# Substitutions in a minibinder against a phage RecA-dependent nuclease

The site on this phage RecA-dependent nuclease from Xanthomonadaceae posed a mixed chemical problem. Its loops presented two tryptophans among backbone groups available for hydrogen bonding, while an adjoining helix combined acidic, aromatic and sulfur-containing side chains.

Target sequence: MGKPTKDEAARMDGIKHGPCIACHQRGIASWCPEVHHLLSGSRRIGHMATVGLCSWHHRAVIQWGCTGAEMRDHYGPSLNEGSKPFHAEFGSDAVLLGYQNELLKDLQ

Starting binder, 75 residues: MTSEEYRQIFIKIIDAKEPEKEADRILKKFSPKDLKNVKKEIQEMLAEPQKYSKKFLQTFATGFDIFLDKLIAAK

Predicted starting complex, target first:
Amino acid sequence: MGKPTKDEAARMDGIKHGPCIACHQRGIASWCPEVHHLLSGSRRIGHMATVGLCSWHHRAVIQWGCTGAEMRDHYGPSLNEGSKPFHAEFGSDAVLLGYQNELLKDLQ
Amino acid sequence: MTSEEYRQIFIKIIDAKEPEKEADRILKKFSPKDLKNVKKEIQEMLAEPQKYSKKFLQTFATGFDIFLDKLIAAK
């Protein structure tokens, strides 16, 4: 996957300054997520196929002395714990991308 | 307490060598009512993300509300 164009870099910057889309779906304010590149056949699709996921939703990172069960109960499943439960809760990659694109329009 | 006083507490926490230990040290002394106010205040601050640094937002964005709930339950 090549270097991002100016517009692609601006998109990813907007994602980094916005919310985690999984948290946002649950009404939870969680900001400055990591950029997750969506995959097709185990390969990254490109810099426009990107969504923002917090460290829990993206990598199952646990903070503040919580347990995985507490994080899962409050925030829903992490993608790092398996894609099937994550997508069942938050939607397909197409749904996630559409959700991210709508949020970026609102941040403009 | 005023919103500015709450803000100074959160800044002290994020500037500490061990923010989770500093939060515990400061907030364990608070009453359940005061802890509920802390929870309300941080939620209001996170609703205005443009006002705060990336470090602040990331530190308090995930798990801190569970941490506060656990402190309240322990009273």

All structures and binding outcomes here were computed, and none was measured. Each candidate made one binder substitution in the running best, initially the starting design.

## D65H

Binder D65, in helix 5, hydrogen-bonded to target H74 and Y75. The D65H variant was predicted to be a far weaker binder than the running best. It could not be placed reliably on the target, which left the cause uncertain.

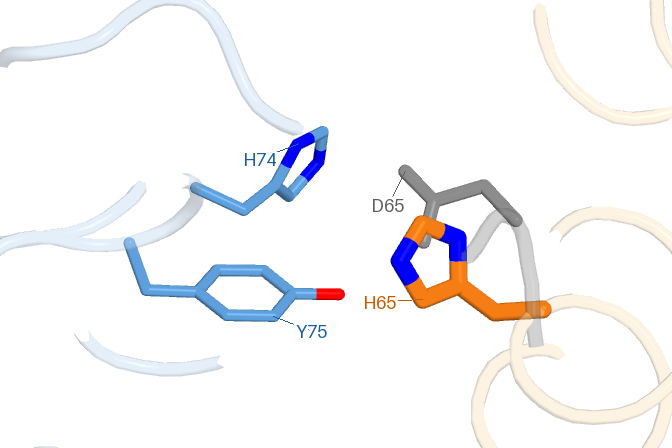
D65H overlaid on the earlier pose near target H74 and Y75, with the old side chain gray, the new orange and target residues blue. Here and below, any dashes link polar atoms that lie close in one sampled model; a bond that most other predictions lack is treated as absent in the text.

## A61Y

Binder A61, in the loop before helix 5, rested against target S30. With A61Y, the modelled association deteriorated sharply. No trustworthy binding arrangement emerged; perhaps the ring was too bulky for this loop.

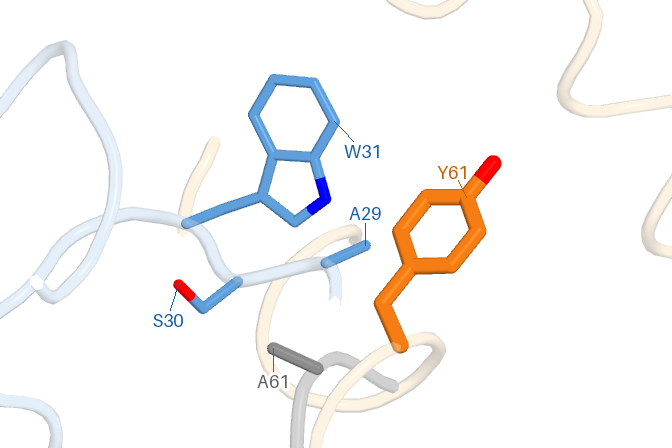
A61Y beside target A29, S30 and W31.

## K70L

Binder K70 formed a salt bridge with target E70 and a hydrogen bond to the target G65 backbone. Introduced into the binder, K70L compromised the predicted affinity. Leucine still touched target E70 but could make neither polar interaction, the likely cost.

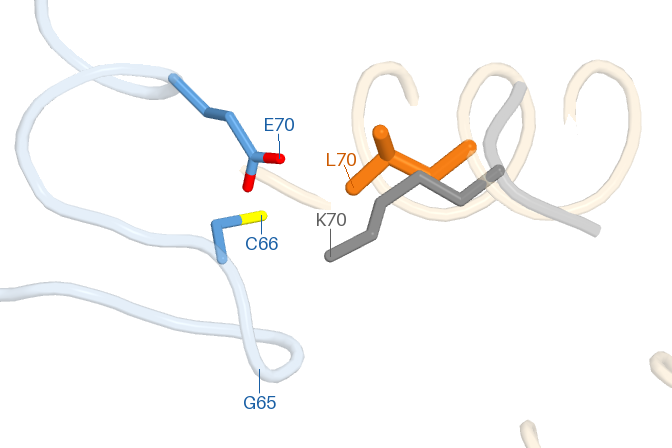
K70L beside target G65, C66 and E70.

## D65P

Proline replaced the aspartate that bonded to target H74 and Y75. The D65P variant was predicted to bind more strongly and became the running best. Proline only grazed target Y75, so those bonds were dispensable. Its ring may have steadied the start of helix 5.

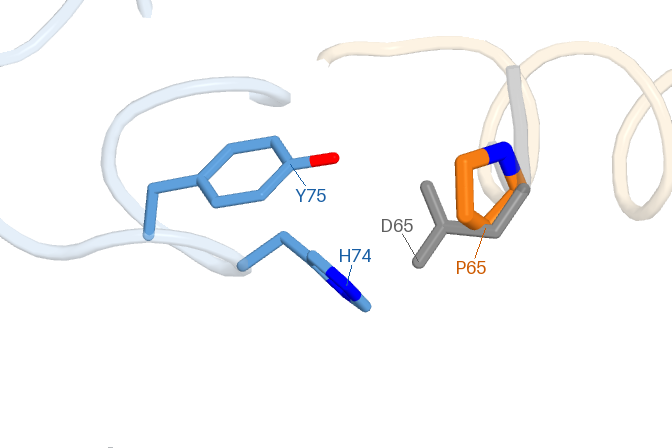
D65P beside target H74 and Y75.

## T62F

Binder loop residue T62 lay against target Y75. With T62F, the computed association deteriorated greatly. Phenylalanine met target C54 instead, suggesting that the ring could not fit where threonine had sat.

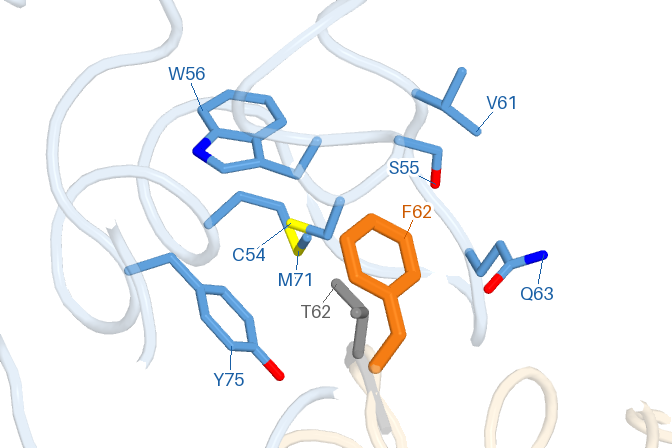
T62F among target residues including C54, W56 and Y75.

## E20K

Binder E20, in helix 2, touched target W64 and hydrogen-bonded to its backbone. E20K roughly conserved the predicted affinity and was not kept. Lysine lay along target W64 and G65, and binder T59 gained packing with that tryptophan, possibly offsetting the lost bond.

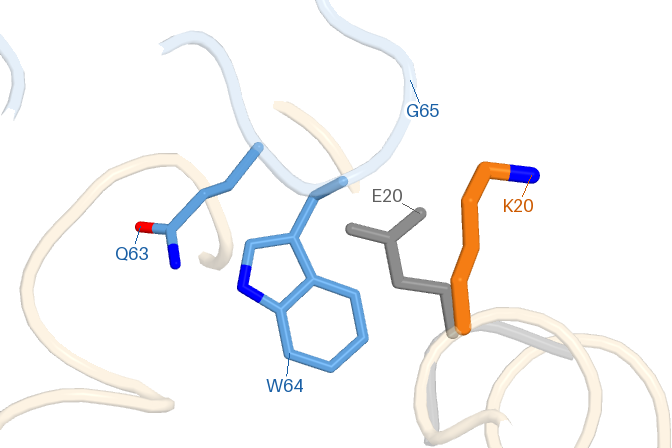
E20K beside target Q63, W64 and G65.

## A23G

Binder A23, also in helix 2, pressed against target W64. The A23G variant was a stronger binder in the prediction and was carried forward with D65P. Glycine scarcely reached the tryptophan, while binder E20 gained contact with target Q63. Removing the methyl may have let the target loop settle more comfortably.

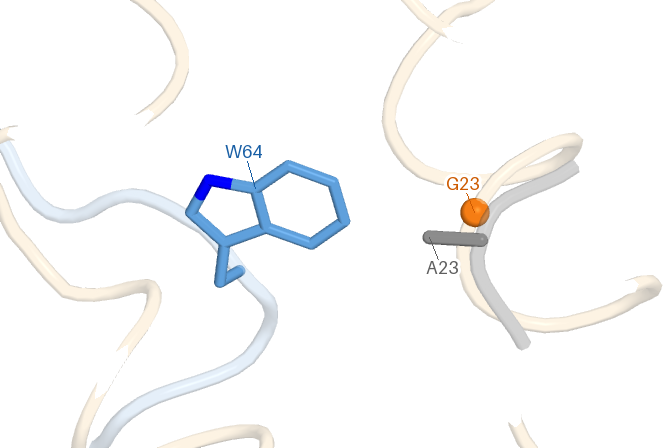
A23G beside target W64.

## K70R

Arginine replaced the lysine that engaged target E70 and the target G65 backbone. With K70R, the modelled association seemed to hold, and lysine stayed. Arginine preserved both the salt bridge and the hydrogen bond, suggesting that a positive donor mattered more than its exact shape.

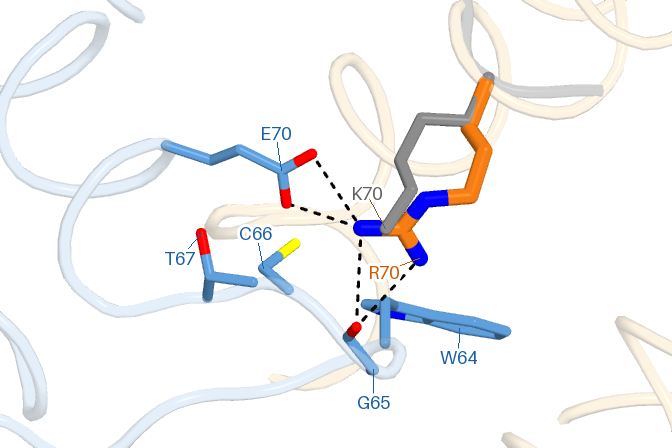
K70R near target residues including G65 and E70.

## E20W

Binder E20 now touched target Q63 and W64, still bonding to the latter's backbone. Introducing E20W lowered the expected affinity. Tryptophan contacted target W64 and G65 without that bond. Lysine had lost it harmlessly, so bulk or the new G23 background may have contributed.

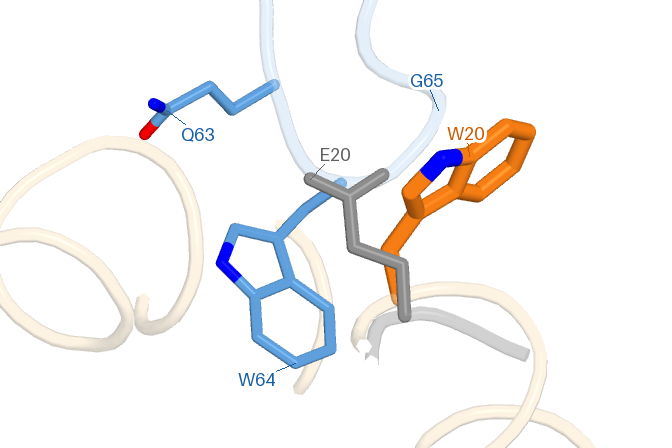
E20W beside target Q63, W64 and G65.

## E20R

Arginine replaced the same glutamate against target Q63 and W64. The E20R variant was predicted to be a weaker binder than the running best. It kept contact with target W64 but traded the backbone bond for one to target Q63. Given the lysine result, size or background seemed a likelier cause than charge alone.

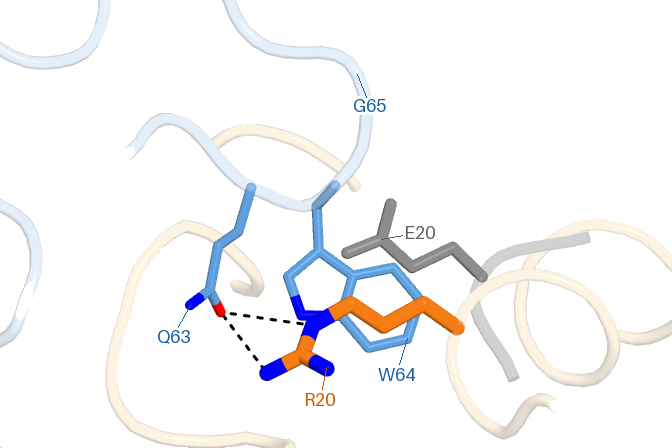
E20R beside target Q63, W64 and G65.

## A61W

Binder A61 still leaned on target S30. With A61W, the predicted association deteriorated. Tryptophan touched target S30 and C54, and its backbone bonded to target Y75, but binder L57 lost contact with target C32. As with tyrosine, a large ring probably disturbed the surrounding fit.

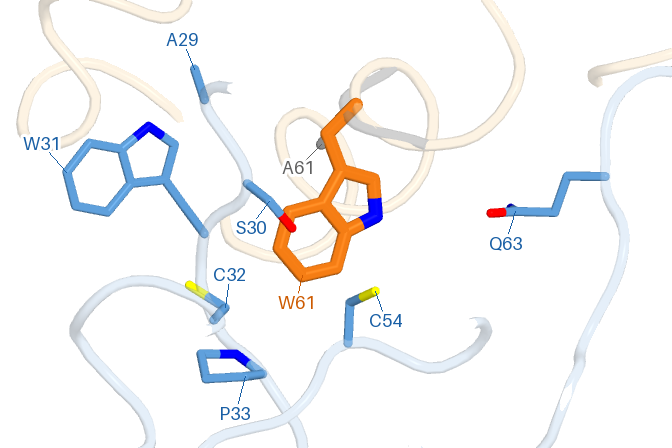
A61W among target residues including S30, C32 and C54.

## G63S

Binder loop residue G63 bonded through its backbone to target Y75. G63S compromised the computed affinity. Serine instead touched target Q63 and W64, bonding to the former's backbone. Binder T62 took over the bond to target Y75, while binder L57 and A61 lost packing, suggesting an unfavorable loop shift.

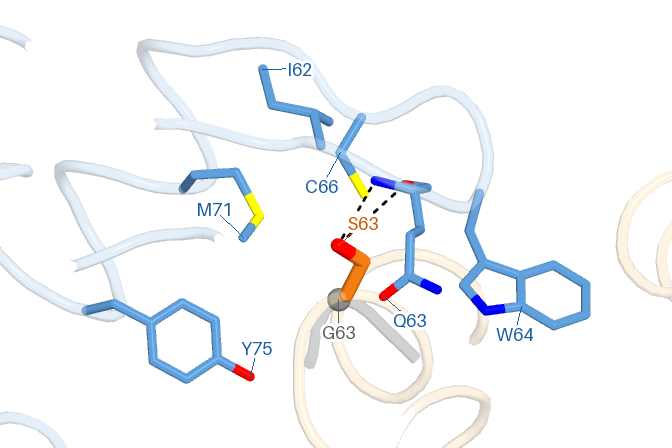
G63S among target residues including Q63, W64 and Y75.

## I66R

Binder I66, in helix 5, nestled among target C66, E70, M71, H74 and Y75. The I66R variant was predicted to bind far more weakly. Arginine gained a salt bridge to target E70 but lost target M71 and Y75. The charge pair apparently could not replace that hydrophobic packing.

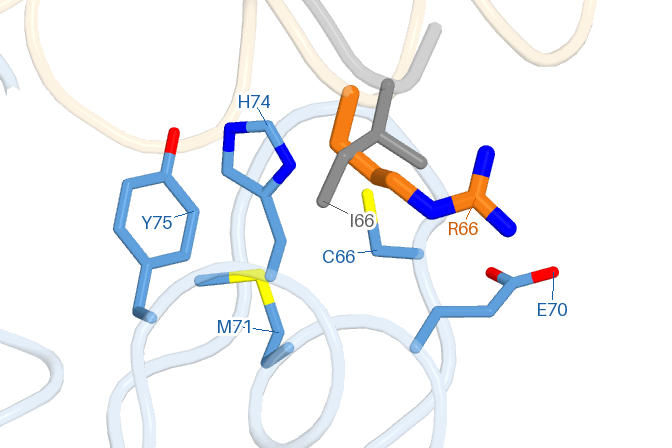
I66R beside target C66, E70, M71, H74 and Y75.

## F64A

Binder F64, in helix 5, contacted target W64. With F64A, the modelled association seemed to hold, leaving the running best unchanged. Alanine still reached the tryptophan, so the phenyl ring appeared unnecessary, although binder L57 lost contact with target C32 and binder K70 its bond to target G65.

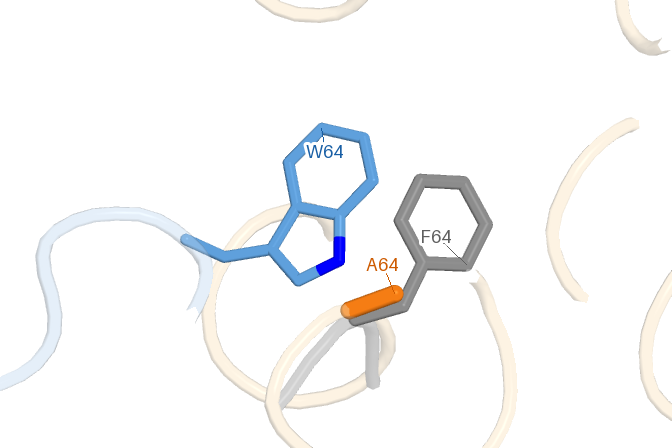
F64A beside target W64.

## T59W

Binder T59, in helix 4, used its backbone to bond to target W64. T59W left the predicted affinity about the same and was not adopted. The bond survived, as a main-chain interaction can. New packing by binder W59 against target Q63 and W64, and by binder I13 against target W64, brought no evident benefit.

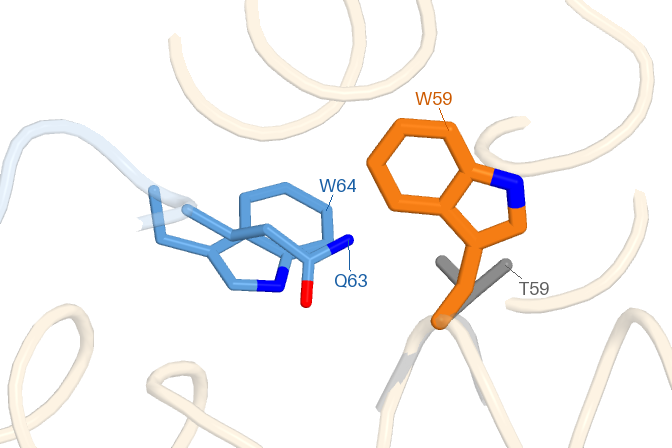
T59W beside target Q63 and W64.

## I14A

Binder I14, in helix 1, had no consistent contact with the target. The I14A variant was predicted to be a stronger binder and became the running best. Alanine made no lasting contact either, but the backbones of binder T59 and T62 gained bonds to target Q63, and binder A61 exchanged packing for a backbone bond to target S30. An indirect adjustment of the fold was plausible but unproven.

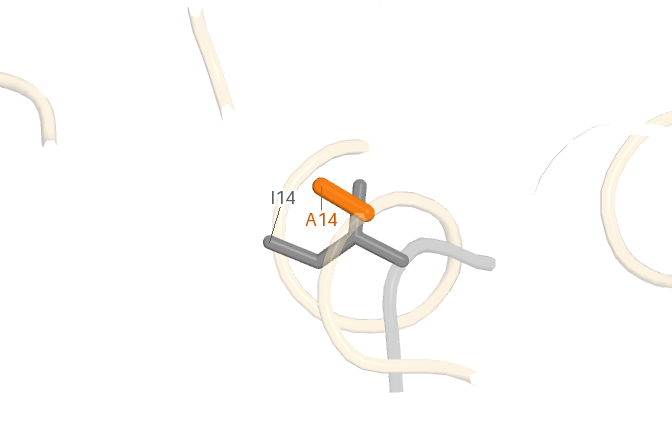
I14A, with no target residue near enough to draw.

## G63S again

In the updated running best, binder G63 retained its backbone bond to target Y75. With G63S, the computed association deteriorated severely. Serine kept that bond, added one to the target Q63 backbone and touched target Q63, W64 and M71, but binder T62 lost its backbone bond to target Q63. In both backgrounds, even a small side chain seemed to unsettle its neighbors.

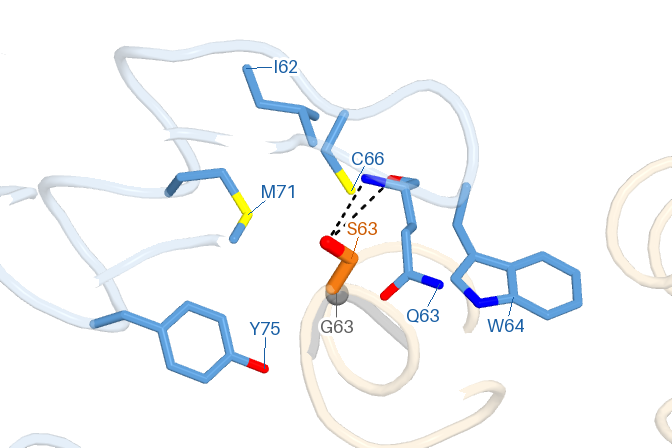
G63S among target residues including Q63, W64, M71 and Y75.

## What the target wanted

The best design overall was I14A/A23G/D65P, with a confidently modelled interface and far better predicted binding than the start.

Final sequence: MTSEEYRQIFIKIADAKEPEKEGDRILKKFSPKDLKNVKKEIQEMLAEPQKYSKKFLQTFATGFPIFLDKLIAAK

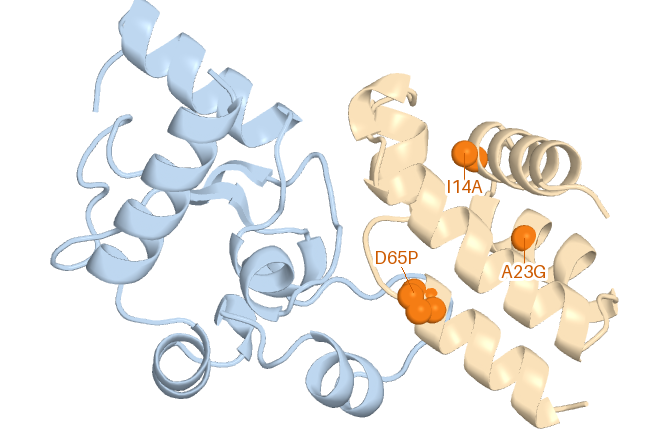
The final complex, with the target pale blue, the binder pale orange and the I14A/A23G/D65P positions as orange spheres.

The modelled interface rested on binder helices 4 and 5 and the loop between them, with support from helices 2 and 3. Binder E20, F60, F64 and F67 surrounded target W64, while binder P49, K54, L57 and Q58 covered target W31 and C32. Of these, only E20 and F64 were varied.

On the binder, the predictions favored hydrophobic isoleucine at 66 against the target helix and a positive donor, lysine or arginine, at 70. They also favored a compact loop of A61, T62 and G63, whose backbone bonded to the target. Proline at 65, glycine at 23 and alanine at 14 each helped without adding direct contacts of their own, while positions 59 and 64 tolerated the size changes tried.

The predictions disfavored aromatic rings at binder positions 61 and 62, serine at 63, histidine at 65, arginine at 66, leucine at 70, and tryptophan or arginine at 20. Preserving the loop's fit appeared to matter more than adding side-chain contacts.